The target is ClpS from Planctomycetia, the adapter protein of the ATP-dependent Clp protease. The site lies across two helices and their neighbouring loops, and the binder is an antibody Fv.

Target sequence: MAASDSAVAEPIVRPIAKKPAPKRPPRYNVILWDDPIHTYDYVIEMMQRLFHHSAIEALKIAEEVDMKGRAVCYTTSKEVAELKRDQIQAYGSDPHSSSPNGSMSASIEPTTA

Starting design: VH: QVQLVQSGAEVKKPGSSVKVSCKASGGVLIIYPISWVRQAPGQGLEWMGWILSFKGKTNYAQKFQGRVIITADESSNTAYMELNSLKSEDTAVYYCAKSPPLMKLGGTSIGVGGFDIWGQGTMVTVSS VL: DIVLTQTPLSLPVSLGDQASISCRSSQSLLDSNGNNQLHWYLQKPGQSPKLLIYKASNRASGVPDRFSGSGSGTDFTLKISRVEAEDLGVYFCSQSLGYPPITFGAGTKLELK

All structures and effects described here come from computation, not experiment. H: and L: mark the antibody's heavy and light chains, each numbered sequentially, and residues without a prefix belong to the target. The starting design is the first lead.

## Round 1

Q: H:Ile31 in CDR-H1 rests on Leu59, and H:Phe54 in CDR-H2 lies against Tyr40, Leu59 and Glu63. Are the replacements H:Ile31→Ala and H:Phe54→Asp predicted to compromise binding relative to the current lead?

A: Yes, they compromise it. The variant has no reliable modelled pose. Both replacements remove hydrophobic surface, and the aspartate may also be repelled by Glu63.

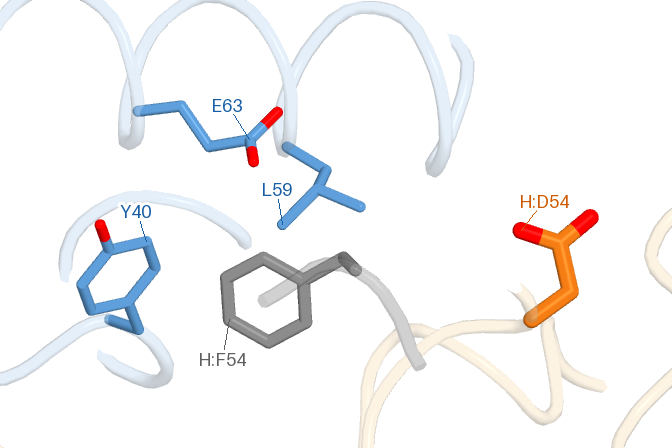
H:Phe54→Asp, laid onto the lead's pose near Tyr40, Leu59 and Glu63, with the old side chain gray, the new one orange and target residues blue. Each close-up shows one of several predicted models, with close polar atoms joined by dashes; the text counts only contacts that most of the models share.

## Round 2

Q: In CDR-H3, H:Pro100 grazes Asp41, and the backbone of H:Gly106 hydrogen-bonds to Asp66. Determine whether predicted binding rises after H:Pro100→Asp and H:Gly106→Lys.

A: No, it falls, and the binder cannot be placed with confidence. An aspartate beside Asp41 may be repelled, and the loop may depend on glycine's small size or flexibility.

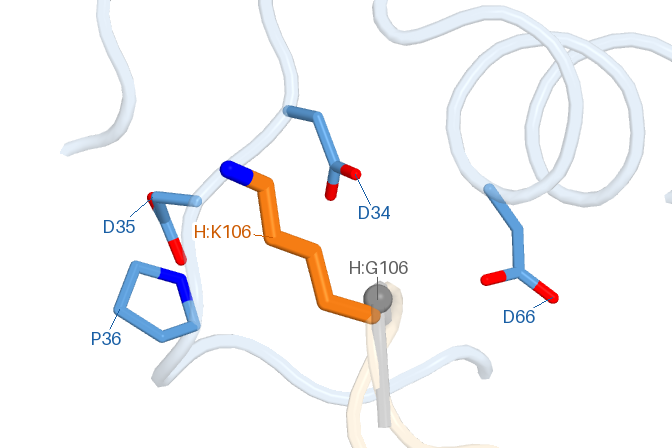
H:Gly106→Lys with Asp34, Asp35, Pro36 and Asp66.

## Round 3

Q: H:Lys55 lies against Tyr40, hydrogen-bonds to it and forms a salt bridge with Asp66. H:Pro101 touches Asp41, and their backbones hydrogen-bond. Is the variant with H:Lys55→Leu and H:Pro101→Trp a stronger predicted binder than the current lead?

A: No, weaker, with no trustworthy pose. Leucine cannot make lysine's polar contacts, and tryptophan may be too bulky here.

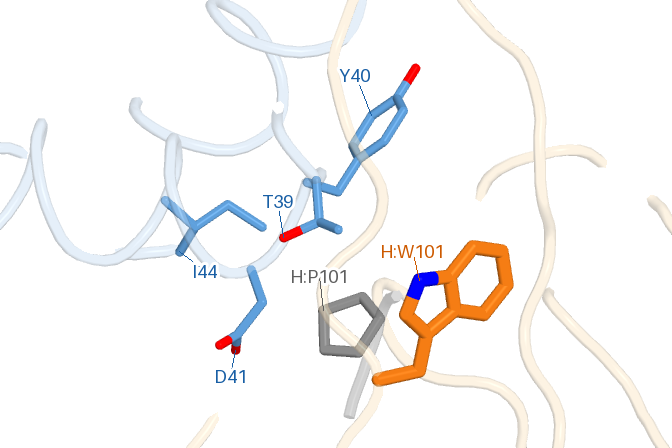
H:Pro101→Trp, laid onto the lead's pose near Thr39, Tyr40, Asp41 and Ile44.

## Round 4

Q: H:Pro33 has no lasting target contact, while H:Pro101 sits against Asp41. Is it correct to say that the variant with H:Pro33→Ile and H:Pro101→Leu is predicted to outperform the current lead?

A: Correct; it outperforms it and becomes the lead. H:Leu101 keeps the backbone bond to Asp41 and adds contact with Tyr40, while H:Ile33 stays off the target. L:Lys55 gains a hydrogen bond to the Pro95 backbone, although H:Ile30 leaves Ile56 and the H:Lys55 salt bridge is lost. Leucine against the tyrosine ring is a plausible source of the gain, but an indirect effect of H:Ile33 is possible too.

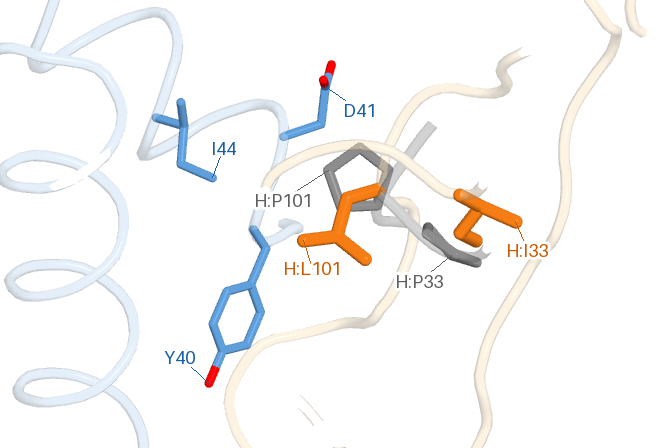
H:Pro101→Leu and H:Pro33→Ile with Tyr40, Asp41 and Ile44.

## Round 5

Q: H:Leu101 contacts Tyr40 and Asp41, while L:Asn35 in CDR-L1 only brushes His96, Ser97 and Ser98. Evaluate H:Leu101→Ser with L:Asn35→Tyr: is the predicted binder better, worse or equivalent?

A: About equivalent, so the lead stays. H:Ser101 retains a backbone hydrogen bond to Asp41 but loses Tyr40. L:Tyr35 settles against His96 and Ser97 and hydrogen-bonds to the Ser97 backbone. The light chain's gain may offset the heavy chain's loss.

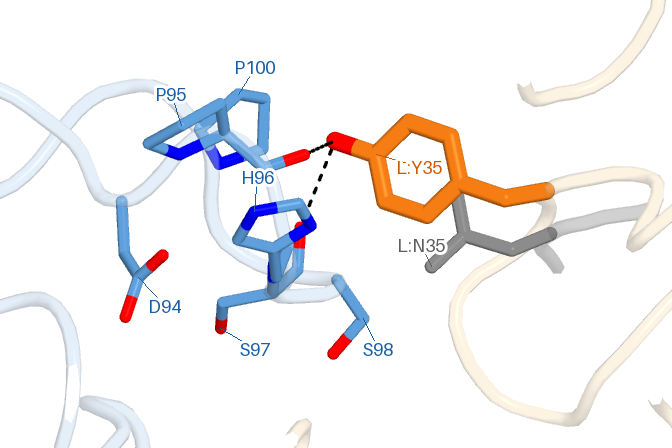
L:Asn35→Tyr with Pro95, His96, Ser97 and Ser98.

## Round 6

Q: H:Leu101 lies against Tyr40, and the backbone of L:Asn33 hydrogen-bonds to Ser98. Would you expect H:Leu101→Lys and L:Asn33→Leu to help this binder engage the target?

A: No, they should hinder engagement severely. No dependable pose emerges. Despite the nearby Asp41, a charged side chain may be hard to accommodate at H:101, though the light-chain replacement could also be responsible.

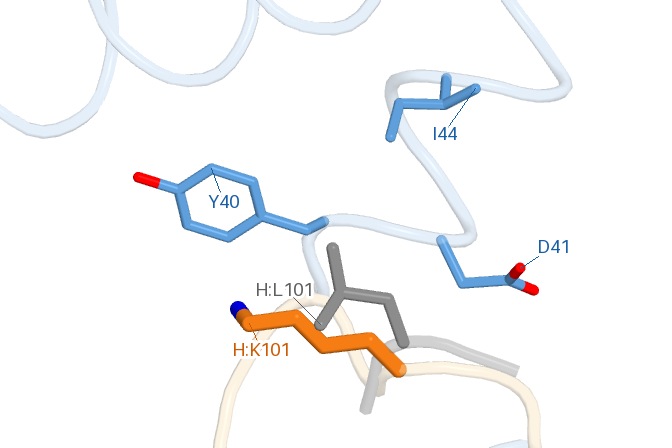
H:Leu101→Lys, laid onto the lead's pose near Tyr40, Asp41 and Ile44.

## Round 7

Q: H:Lys104 skims Ser97 and the stretch from Pro36 to Tyr40, and the framework residue L:Tyr54 just reaches His96. Are H:Lys104→Gln and L:Tyr54→Trp predicted to compromise binding relative to the current lead?

A: No, they are an improvement, and both are carried forward. H:Gln104 rests on Ile37 and hydrogen-bonds to its backbone. L:Trp54 covers Pro95 and His96, and L:Asn33 now presses against Ser98. A neutral amide suits exposed backbone and a broad ring suits proline and histidine, so either replacement or both could explain the gain.

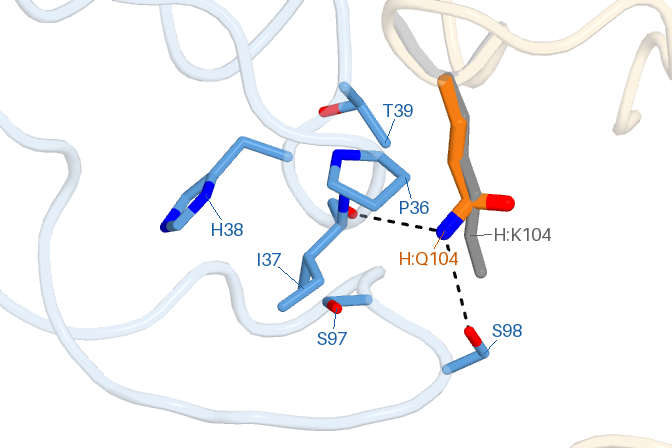
H:Lys104→Gln with Pro36, Ile37, His38 and Thr39.

## Round 8

Q: H:Val28 touches Ala55, while H:Leu101 meets Tyr40 and bonds to the Asp41 backbone. Determine whether predicted binding rises after H:Val28→Leu and H:Leu101→Ser.

A: No, it falls. H:Leu28 reaches Ile56 as well as Ala55, but H:Ile30 loses Leu59 and H:Ile31 loses Ala55. Serine again keeps a bond to Asp41 and gives up Tyr40, this time perhaps without enough gained elsewhere to compensate.

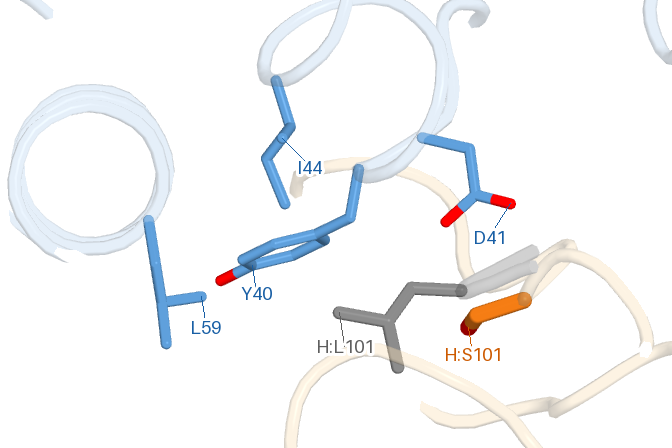
H:Leu101→Ser with Tyr40, Asp41, Ile44 and Leu59.

## Round 9

Q: H:Leu101 lies against Tyr40, and its neighbour H:Leu102 against His96. Is the variant with H:Leu101→Lys and H:Leu102→His a stronger predicted binder than the current lead?

A: No, far weaker, and its position on the target is uncertain. Lysine at H:101 has now accompanied a steep drop with two different partners. That suggests it fits poorly, although it is not tested alone.

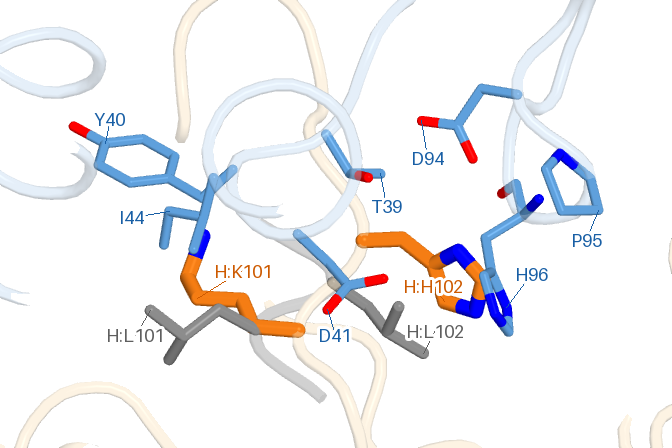
H:Leu101→Lys and H:Leu102→His, laid onto the lead's pose near Tyr40, Asp41 and His96.

## Round 10

Q: L:Trp54 covers Pro95 and His96, while L:Gly98 in CDR-L3 makes no consistent target contact. Is it correct to say that the variant with L:Trp54→Tyr and L:Gly98→Phe is predicted to outperform the current lead?

A: Incorrect; it underperforms. The restored tyrosine only grazes His96, and L:Phe98 finds no steady partner. This supports a role for the larger ring at L:54, though phenylalanine might also disturb CDR-L3.

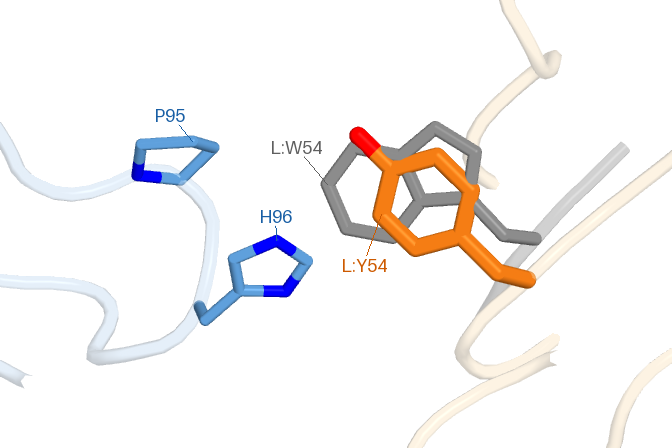
L:Trp54→Tyr with Pro95 and His96.

## Round 11

Q: H:Gln104 touches Ile37 and bonds to its backbone, while the H:Gly106 backbone bonds to Asp66. Evaluate H:Gln104→Lys with H:Gly106→Arg: is the predicted binder better, worse or equivalent?

A: Worse. Lysine returns to glancing contacts. H:Arg106 lies along Asp34, Asp35 and Pro36 and forms a salt bridge with Asp34, but the bond to Asp66 is gone. The new charge pair apparently does not repay the lost hydrogen bonds.

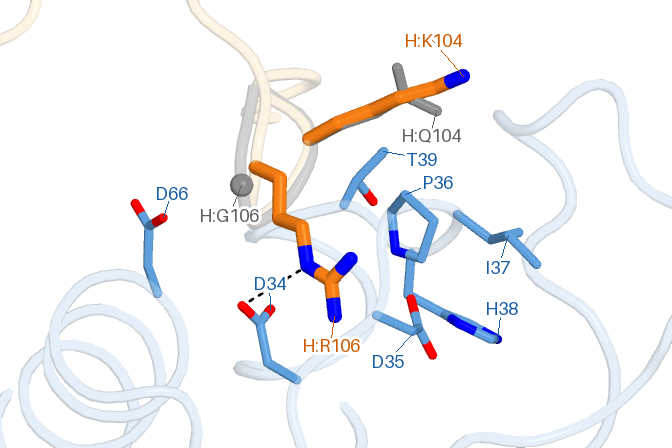
H:Gln104→Lys and H:Gly106→Arg with Asp34, Pro36, Ile37 and Asp66.

## Round 12

Q: H:Leu105 nestles among His38, Tyr40, Val43 and Met104, with a backbone-to-backbone hydrogen bond to His38. Next to it, H:Gly106 bonds to Asp66. Would you expect H:Leu105→Gln and H:Gly106→Tyr to help this binder engage the target?

A: No, they should hinder it greatly. The pose shifts, leaving H:Gln105 against Pro36 and H:Tyr106 hardly touching Asp66. The backbone pairing changes register, with H:Leu101 bonding to Tyr40 and H:Met103 to His38, and CDR-H1 loses contacts with Ala55 and Leu59. The leucine probably anchors the loop in a largely hydrophobic pocket that suits glutamine poorly, and tyrosine's bulk may add to the disruption.

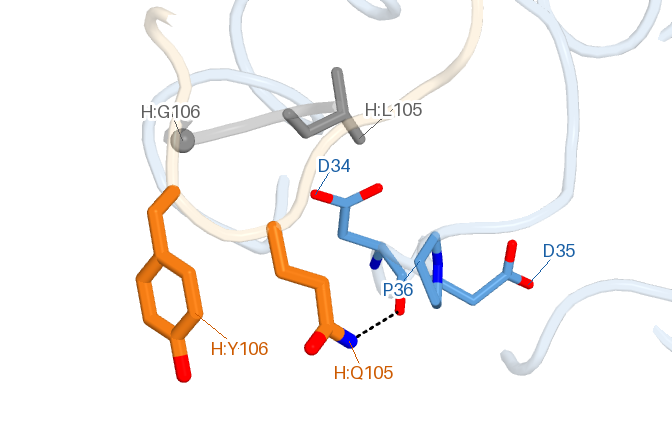
H:Leu105→Gln and H:Gly106→Tyr near Asp34, Asp35 and Pro36, with the old binder laid onto the new pose.

## Round 13

Q: H:Leu102 rests on His96, and H:Gly107 lightly touches Asp66. Are H:Leu102→Arg and H:Gly107→Gln predicted to compromise binding relative to the current lead?

A: Yes, they compromise it badly. H:Arg102 leaves His96 and only skims Thr39 and Tyr40, while H:Gln107 has no stable contact. H:Pro100 loses Asp41, and H:Leu105 loses Val43 and Met104, which suggests that the loop as a whole sits less well.

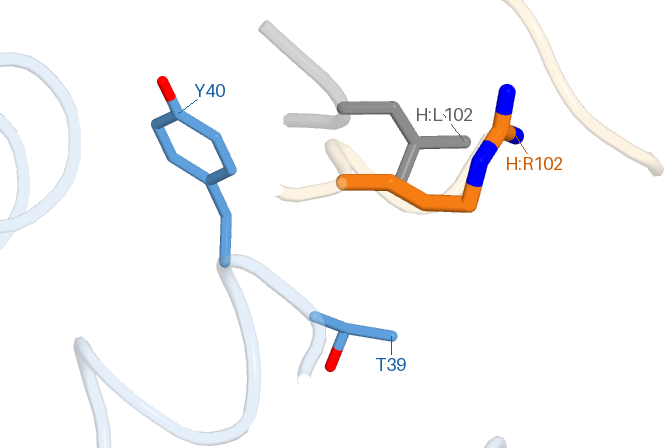
H:Leu102→Arg near Thr39 and Tyr40, with the old binder laid onto the new pose.

## Round 14

Q: H:Ile30 touches Leu59, and H:Phe54 lies against Tyr40, Leu59 and Glu63. Determine whether predicted binding rises after H:Ile30→Asp and H:Phe54→Trp.

A: No, it falls. Tryptophan keeps phenylalanine's partners without adding any, H:Asp30 moves to Ile56, and L:Asn33 no longer presses on Ser98. A carboxylate against a hydrophobic helix face is a likely cost, although the larger ring may contribute.

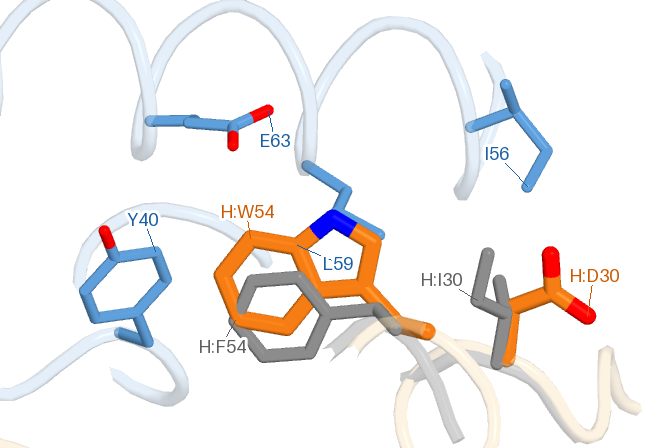
H:Phe54→Trp and H:Ile30→Asp with Tyr40, Ile56, Leu59 and Glu63.

## Round 15

Q: H:Leu101 and H:Met103 both lie against Tyr40, and they pair with the backbones of Asp41 and Tyr40 respectively. Is the variant with H:Leu101→Val and H:Met103→Leu a stronger predicted binder than the current lead?

A: No, roughly equivalent, and the lead is unchanged. H:Leu103 preserves methionine's contacts, while H:Val101 only brushes Thr39 and Asp41. H:Phe54 loses Glu63, H:Leu105 loses Met104, and H:Ile30 trades Leu59 for Ile56. A new bond from L:Asn35 to the His96 backbone may compensate, but the contacts do not fully explain the tie.

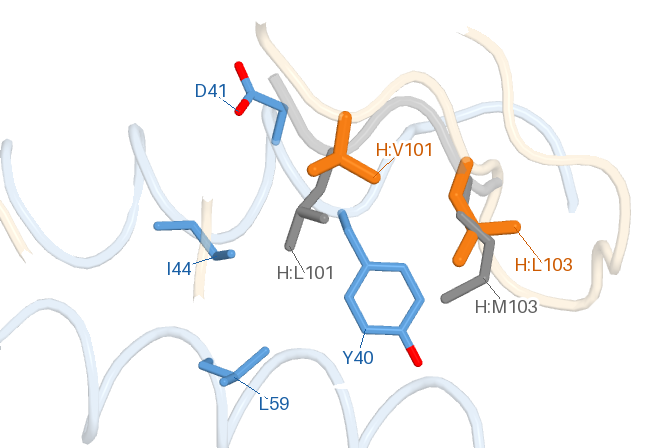
H:Met103→Leu and H:Leu101→Val with Tyr40, Asp41, Ile44 and Leu59.

## Round 16

Q: H:Pro100 sits against Asp41, and H:Leu101 contacts Tyr40 and the Asp41 backbone. Is it correct to say that the variant with H:Pro100→Tyr and H:Leu101→Ile is predicted to outperform the current lead?

A: Incorrect; it underperforms by a wide margin. H:Tyr100 touches both Asp41 and His96, while H:Ile101 keeps a bond to Asp41 but loses Tyr40. Since valine and serine also lose Tyr40 in variants that hold level, that loss is unlikely to explain so large a drop. Proline at H:100 may be needed to shape the loop.

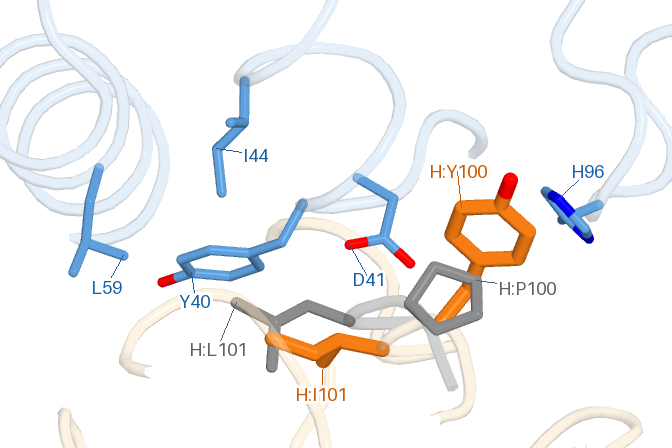
H:Leu101→Ile and H:Pro100→Tyr with Tyr40, Asp41 and His96.

## Round 17

Q: H:Ser99 has no persistent target contact, while H:Met103 lies against Tyr40 and pairs with its backbone. Evaluate H:Ser99→Gly with H:Met103→Ile: is the predicted binder better, worse or equivalent?

A: Better, and it becomes the lead. H:Ile103 keeps both interactions with Tyr40, and H:Gly99 remains off the target. H:Gln104 gains a bond to the Pro36 backbone and H:Leu105 reaches Asp66, although H:Leu105 leaves Val43 and H:Ile31 leaves Leu59. With the replaced residues' own contacts unchanged, the gain may come from a subtle reshaping of the loop.

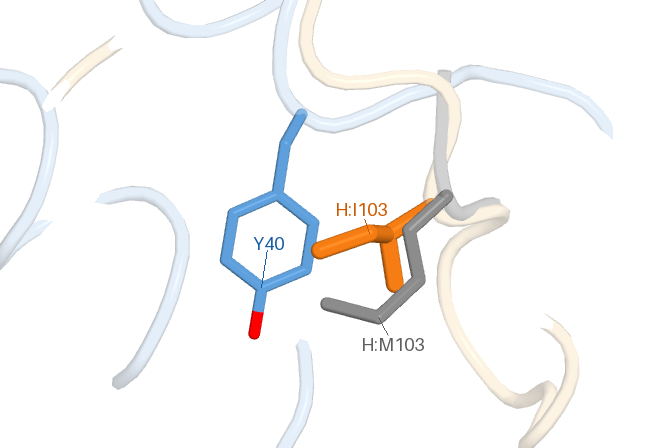
H:Met103→Ile with Tyr40.

## What the predictions favor

The best design is the round 17 variant, which carries H:Pro33→Ile, H:Ser99→Gly, H:Pro101→Leu, H:Met103→Ile, H:Lys104→Gln and L:Tyr54→Trp. It is predicted to bind far better than the starting design, with moderate confidence in the modelled interface.

Final design: VH: QVQLVQSGAEVKKPGSSVKVSCKASGGVLIIYIISWVRQAPGQGLEWMGWILSFKGKTNYAQKFQGRVIITADESSNTAYMELNSLKSEDTAVYYCAKGPLLIQLGGTSIGVGGFDIWGQGTMVTVSS VL: DIVLTQTPLSLPVSLGDQASISCRSSQSLLDSNGNNQLHWYLQKPGQSPKLLIWKASNRASGVPDRFSGSGSGTDFTLKISRVEAEDLGVYFCSQSLGYPPITFGAGTKLELK

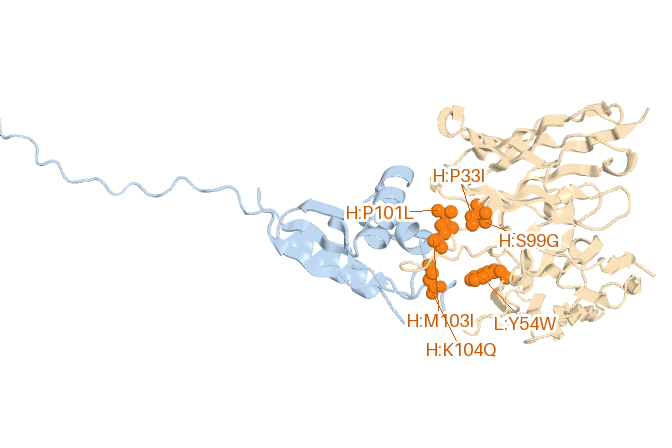
The final complex, with the target pale blue, the binder pale orange and side chains that differ from the start as orange spheres.

CDR-H3 carries the core of the interface, with the backbones of H:101, H:103 and H:105 pairing with Asp41, Tyr40 and His38. The predictions favor aliphatic side chains along this stretch: leucine at H:101 and isoleucine at H:103 against Tyr40, leucine at H:102 against His96, and leucine at H:105 reaching Met104. They also favor neutral glutamine at H:104 beside Pro36 and Ile37, with proline kept at H:100 and glycine at H:106.

Around this core, the preferred designs keep hydrophobic residues at H:28, H:30 and H:31 against Ile44, Ala55 and Leu59, phenylalanine at H:54, and tryptophan at L:54 over Pro95 and His96.

Because every replacement comes in a pair, these individual preferences are inferences. The predictions argue against aspartate facing the hydrophobic helix surface, polar residues at H:102 or H:105, and bulky side chains at H:106. Although the site is rich in acidic residues, every variant that introduces lysine or arginine into CDR-H3 is predicted to bind worse.